Q: The target is an aspartyl protease with this sequence: MGYIFVKAILEGVNRQEEIELLVDTGATLSTIPEDLAQRLEVPRLKPKRAQLADGRELVVEAGTVQIKINGREAPTTVLIMGMGNEPLLGVETLETLGLKVNPQTRTLEPTRSFVLRL
The starting design is a 92-residue minibinder: DYIVQVRQFGVDEDGYIYYFFFFRRENGSRIFVLVYQDKDDPDDFEFDFYYRNISDETLAAYIDEIEDFAEDVIENYFKGEFEVLTATLKLN

The two are predicted to dock like this:
């Protein structure tokens, strides 16, 4: 199997939790399930309405969470999805943390300088 | 002192650019701020505050300084995409 799972600490307003995320370089944003977002009390962006291809309307919610992976820590945007979806680690979060996938070793490794400090 | 991490997310389809400010202190206090800047009126900011391990009264005393700090950072310090800025803010 070519799947890569990464342990991450996510911190919201209520608490932090360690979870496993499936690395998905085909996904722009990371994704977490609704029940985790509720337990952490993830701050949510203003909701938007979206229309599915079959005509149904969906309220698409995203939130902002502090994420820590391998000693690197930064705020990232997450999509908040319903039951049955695996938590995903997307490209936006990897780039924010300055991490890339090494496909040969199936690990995350640093790309370059991570944090610009004032 | 609070250690602050900030990120611009640059979403403008609904007329806003948004930012996330995460404030943390060694004593365990945490303040989370979503900031929305109106794309068509960049002096127009909206703030949503969330917090942990700090009293309502203490947060209320900090709000003006946090908003002033956030506006200063947004106006003067963001230069690039995917950047995470780290700063220190003294509140008393």
């Amino acid at each position: 199997m070519g799947y890569i799972f990464v342990k991450a600490i996510l911190e919201g307003v209520n608490r932090q939790e360690e979870i496993e995320l499936l690395v998905d370089t085909g996904a722009t944003l990371s994704t977490i399930p609704e029940d985790l977002a509720q337990r952490l009390e993830v701050p949510r962006l203003k909701p938007k309405r979206a229309q599915l291809a079959d005509g149904r309307e969906l309220v698409v919610e995203a939130g902002t969470v502090q994420i820590k992976i391998n000693g690197r820590e930064a705020p990232t945007t997450v999509l908040i999805m319903g039951m049955g979806n695996e938590p995903l680690l997307g490209v936006e979060t990897l780039e924010t943390l300055g991490l890339k996938v090494n496909p040969q070793t199936r690990t995350l490794e640093p790309t370059r300088s991570f944090v610009l400090r004032l | 002192d609070y250690i602050v991490q900030v990120r611009q997310f640059g979403v403008d389809e609904d007329g806003y650019i948004y930012y996330f400010f995460f404030f943390r202190r060694e004593n365990g206090s945490r303040i989370f701020v979503l900031v929305y800047q109106d794309k068509d009126d960049p002096d127009d900011f909206e703030f949503d505050f969330y917090y942990r391990n700090i009293s309502d009264e203490t947060l209320a005393a900090y709000i003006d300084e946090i908003e002033d700090f956030a506006e200063d950072v947004i106006e003067n310090y963001f230069k690039g995409e995917f950047e995470v800025l780290t700063a220190t803010l003294k509140l008393n």
Where do they meet?

A: The binder's sheet covers target L45, T64 and P75, with charged target residues such as E11, K46 and E92 around them. Binder strand 5 also pairs with the backbone of the target's tail at L116 and L118. All structures and binding effects here come from computed models of the complex, not from measurements.

Q: What does Y18E do on binder strand 2?

A: It is predicted to boost binding. The tyrosine rests against target L45, whereas glutamate forms a salt bridge with target K48 and a hydrogen bond to the K46 backbone. An acid probably suits this lysine-rich edge, although binder Y36 and E46 lose their bonds to target K46. This design becomes the baseline, the best so far, on which further mutations are made.

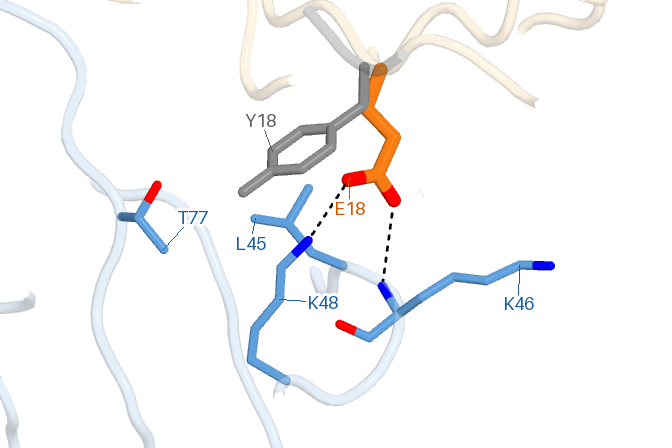
Y18E near target L45, K46 and K48, with the old side chain gray, the new one orange and target residues blue. Throughout, dashed lines are the polar contacts of just the one model drawn; the text goes by what most predictions agree on, which may be fewer bonds.

Q: And F20L+R30K+R52N?

A: Affinity is expected to be enhanced, and all three carry forward. Binder L20 keeps target T64 and P75 and adds T76. Binder K30 retains the salt bridge to target E11 and picks up the G12 and V13 backbone bonds previously made by binder R52, while N52 also bonds to target V13. No single mutation can be credited.

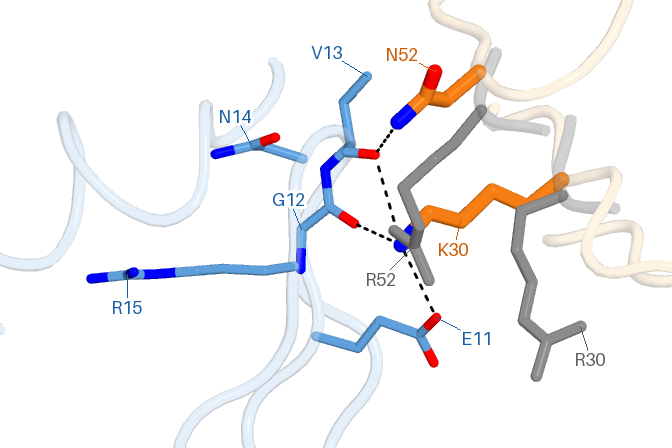
R52N and R30K beside target E11, G12, V13 and N14.

Q: What about A87P on strand 5?

A: It is predicted to diminish binding sharply. Alanine's contact with target L118 disappears and the binder shifts. Proline lacks an amide hydrogen and restricts the backbone, so it plausibly distorts the strand that pairs with the target's tail.

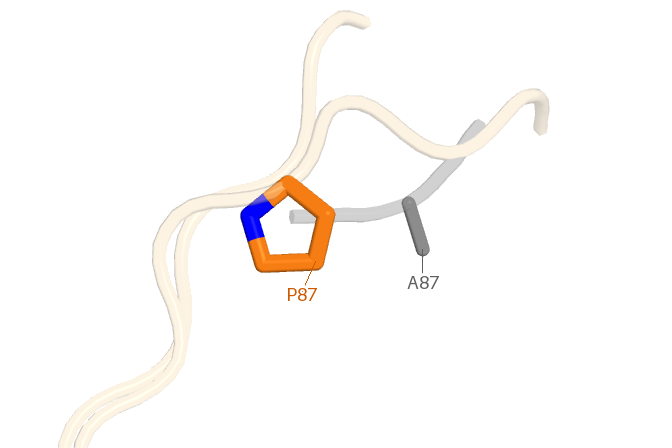
A87P, with the old binder laid onto the new pose.

Q: How does Q5I+E18V+A87M fare?

A: Expected affinity is greatly reduced, so the baseline stays. The complex cannot be modelled reliably, leaving the new contacts unknown. Nonpolar side chains could not keep binder Q5's hydrogen bonds to target Q66 and E73, or binder E18's salt bridge to target K48, which may contribute.

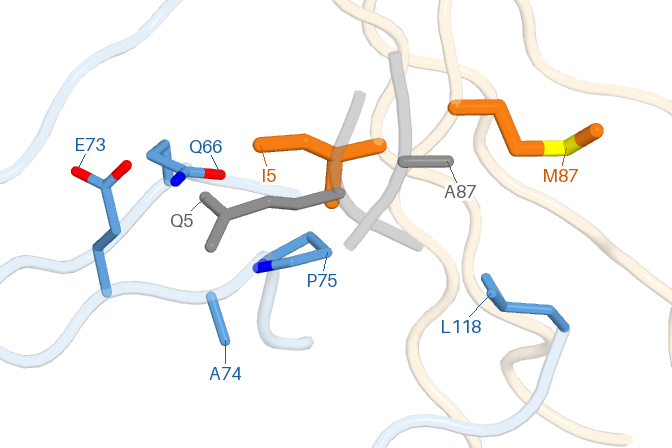
Q5I and A87M with target Q66, E73, P75 and L118.

Q: What follows from E13L+D14G+F32M?

A: Predicted binding is much diminished, and the design is dropped. Binder E13 and D14 lose their salt bridges to target R49 and K46, although the new leucine touches target R49 and V59. Binder M32 keeps most of the ring's contacts but misses target V65. Lost charge pairing, looser packing or both could be responsible.

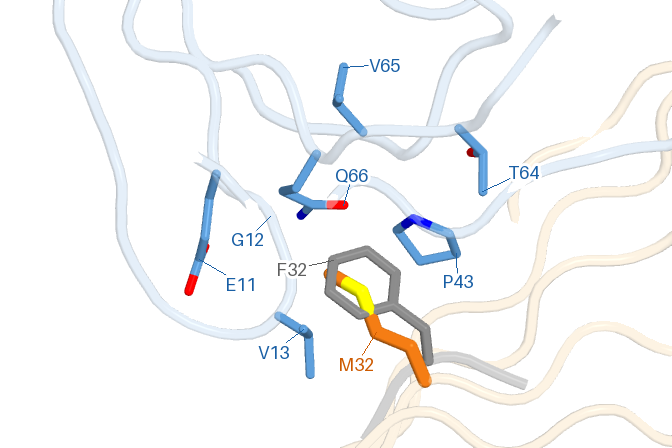
F32M among target G12, V13, P43 and V65.

Q: And L20R+Y51E+A87Q?

A: This is expected to reduce affinity severely, and no dependable binding arrangement emerges. Binder L20 lies against target T64, P75 and T76, an uncharged patch that may accommodate arginine poorly. But binder Y51 grazes target V13 and binder A87 meets target L118, so the cause is unresolved.

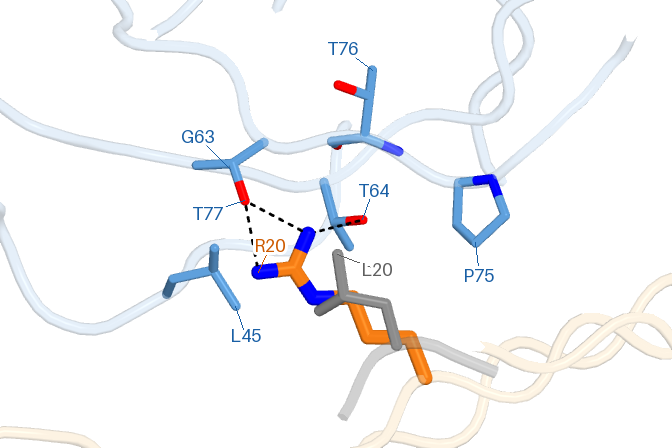
L20R facing target T64, P75 and T76.

Q: What happens with R7F+E18R+L85F?

A: Binding is predicted to diminish steeply, with the binder's placement uncertain. The mutations remove binder R7's salt bridge to target E92, put a positive charge where binder E18 pairs with target K48, and enlarge the side chain against target L116. Repulsion from that lysine is one possible cause.

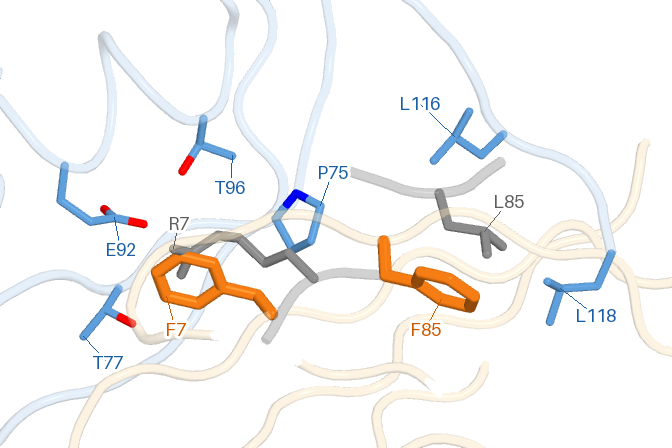
R7F and L85F with target P75, E92, T96 and L116.

Q: What about Y16T+Y50L+V84Q?

A: A large reduction in affinity is expected, and there is no trustworthy complex to inspect. In the baseline, binder Y16 only brushes target K46, binder Y50 covers target V13 and P43, and binder V84 nestles against target A74 and T96. Disturbing those last two sites may be the greater cost.

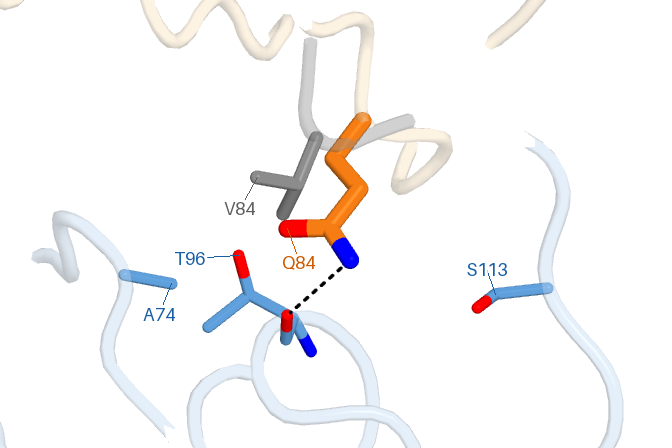
V84Q near target A74, T96 and S113.

Q: What does Q5T do alone on strand 1?

A: Predicted binding is essentially unchanged, so the baseline keeps glutamine. Threonine preserves the hydrogen bond to target Q66 and the contact with P75 but lets go of E73, suggesting that this link is dispensable.

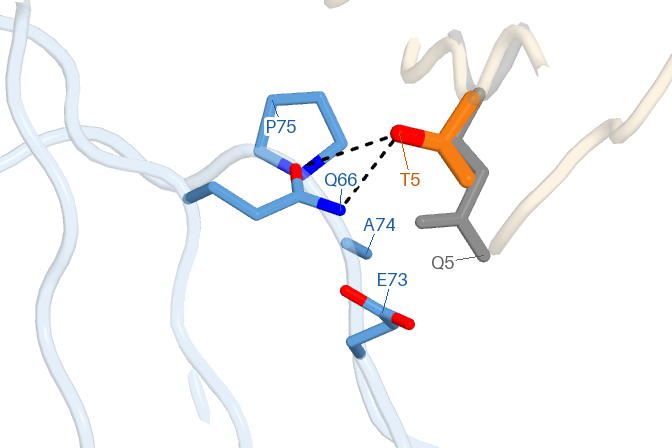
Q5T beside target Q66, E73 and P75.

Q: And L20V+Y77H+E83Q?

A: Together they are predicted to boost binding, giving a new baseline. Binder V20 holds target T64 and P75 while releasing T76. Helix residue H77 still meets target L118, and binder Q83 settles more closely against target L116. Binder F9 also trades target L29 and E92 for L45, T64 and P75, so the gain may reflect broader repacking.

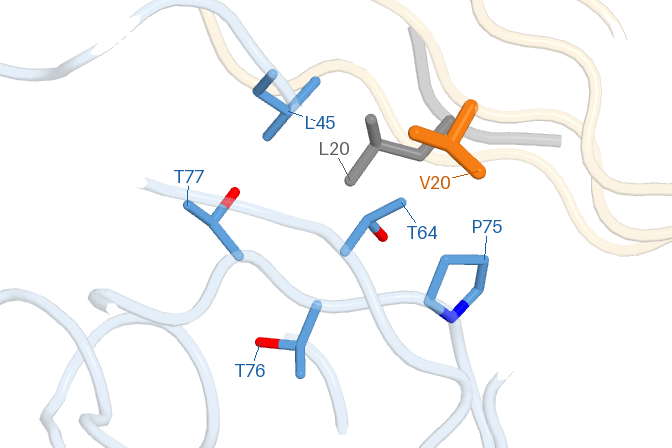
L20V against target T64, P75 and T76.

Q: How does E13D+E18Q+L34F compare?

A: It is expected to reduce affinity markedly and is set aside. The shorter binder D13 no longer holds target R49, and neutral Q18 exchanges the salt bridge to target K48 for contact with L45. Binder F34 spreads over target P43, R44, L45 and T64, but the added contact apparently cannot make up for the lost charge pairs.

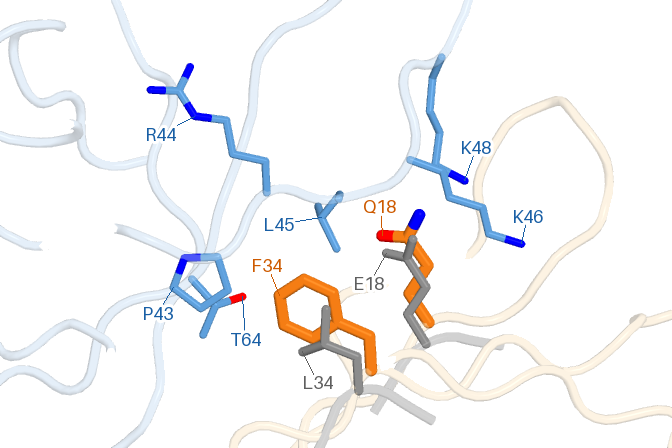
L34F and E18Q near target P43, R44, L45 and K48.

Q: What about R7V on strand 1?

A: Predicted affinity is enhanced, and valine joins the baseline. It keeps arginine's contacts with target P75 and T96 while giving up the E92 salt bridge and the T96 hydrogen bond. A compact, strand-favoring side chain may fit here at less cost than a long, flexible, charged one.

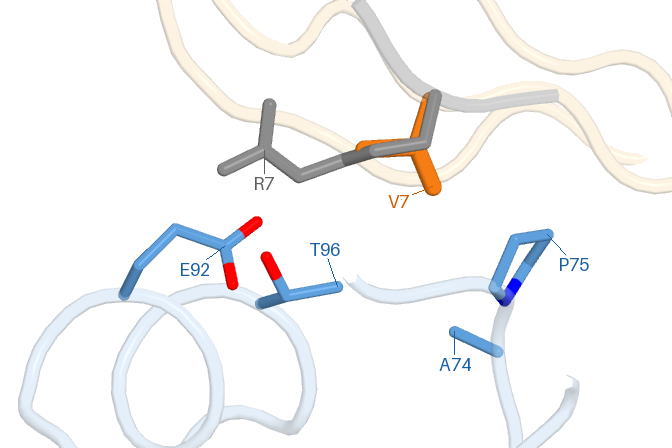
R7V with target P75, E92 and T96.

Q: And Q5T+D12N+L85I?

A: This combination is predicted to boost binding and is carried forward. Binder T5 keeps the bond to target Q66, binder N12 gives up a salt bridge to target K46, and binder I85 reaches target L118 as well as L116. Binder F82 and V84 also gain contact with target V115. Since Q5T alone is neutral on an earlier baseline, a closer fit along the tail is a reasonable, unproven explanation.

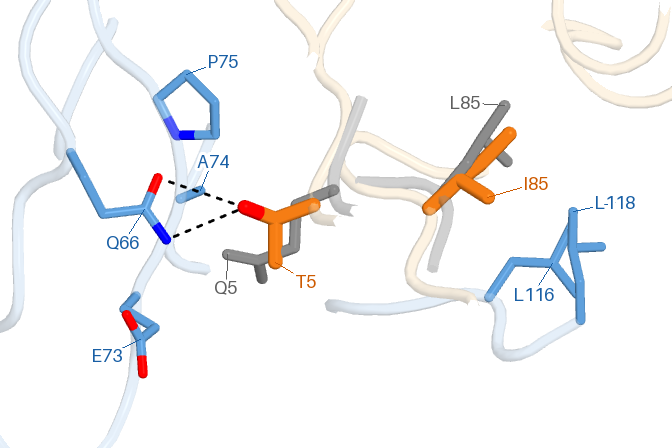
Q5T and L85I with target Q66, E73, L116 and L118.

Q: What comes of K30I+N52R+T86A?

A: Expected affinity stays about level, and the baseline stands. Binder I30 still touches target V13 but loses the bonds to E11 and G12, while binder R52 gains a salt bridge to target E41; these changes may offset each other. Binder A86 retains the backbone bonds to target L116 and L118.

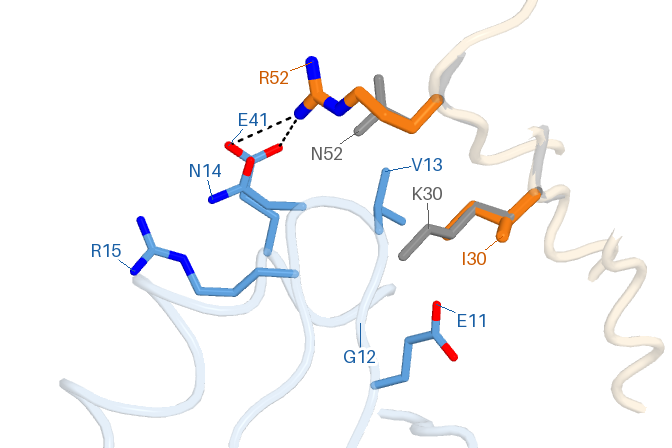
K30I and N52R near target E11, G12, V13 and E41.

Q: And N52R+E71K+T86A?

A: There is no appreciable change in predicted binding, so these are not kept. Binder R52 swaps a bond to the target V13 backbone for links to N14 and E41, and helix position 71 makes no lasting target contact either way. Binder A86 loses target V115 but keeps the strand pairing, which apparently does not need threonine.

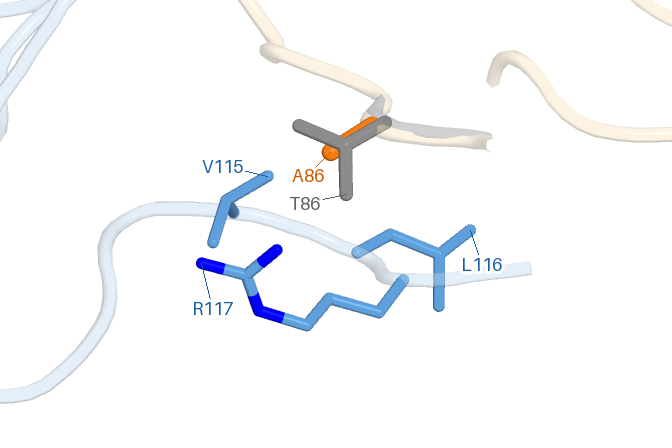
T86A alongside target V115, L116 and R117.

Q: What about F22A+F32H+Y36W?

A: It is predicted to diminish binding greatly, and the binder cannot be placed with any certainty. In the baseline, binder F22 lies against target E11 and Q66, and binder F32 spans target G12, V13, P43, T64 and V65. Removing one ring and making the other polar probably weakens this packing. Binder Y36 only skims target R44 and L45, though a bulkier tryptophan could also interfere.

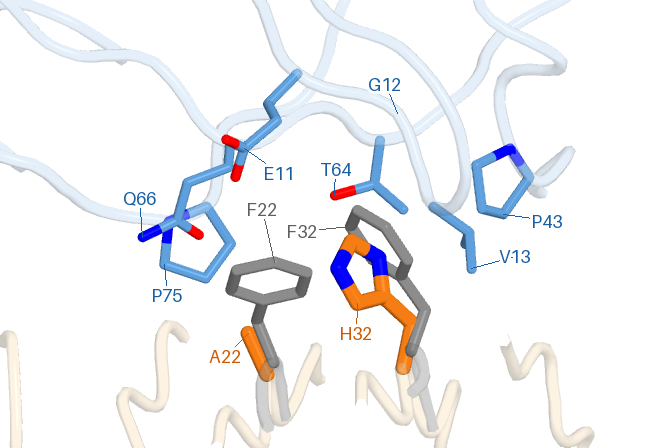
F32H and F22A among target E11, V13, P43, T64 and Q66.

Q: Which design is best overall?

A: The one carrying Q5T+R7V+D12N+Y18E+F20V+R30K+R52N+Y77H+E83Q+L85I, which is expected to enhance affinity greatly over the start and has a confidently modelled interface. Its sequence is: DYIVTVVQFGVNEDGYIEYVFFFRRENGSKIFVLVYQDKDDPDDFEFDFYYNNISDETLAAYIDEIEDFAEDVIENHFKGEFQVITATLKLN

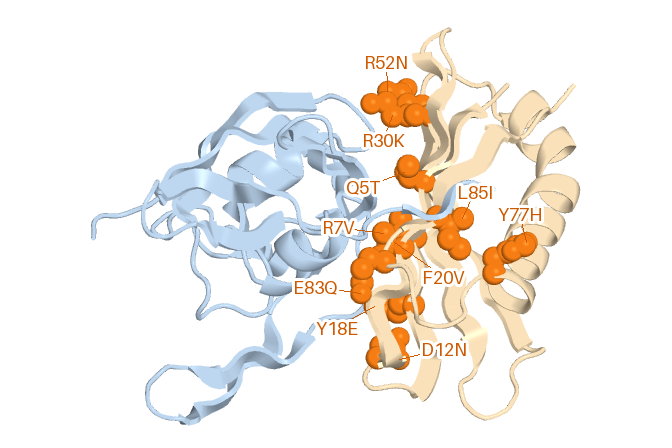
The final complex, with the target pale blue, the binder pale orange and side chains that differ from the start as orange spheres.

Q: So what does this target want from a binder?

A: The predictions favor a sheet with compact nonpolar side chains at binder positions 7 and 20 over target P75, flanked by aromatic rings at 9, 22, 32 and 50. They favor acids at binder 13, 14 and 18, facing target R49, K46 and K48. They also favor a regular strand at binder 84 to 87 that pairs with the target's tail, with branched nonpolar residues at 84 and 85. Binder positions 5, 30, 52 and 86 appear more tolerant.

The predictions argue against proline at binder 87. From combined mutations only, they also argue against disrupting the acidic edge, placing a charge at 20, or replacing the rings at 22, 32 and 50. Among the predicted gains, only Y18E and R7V are isolated: one adds a salt bridge and the other removes one, so the value of a charge pair seems to depend on where it sits.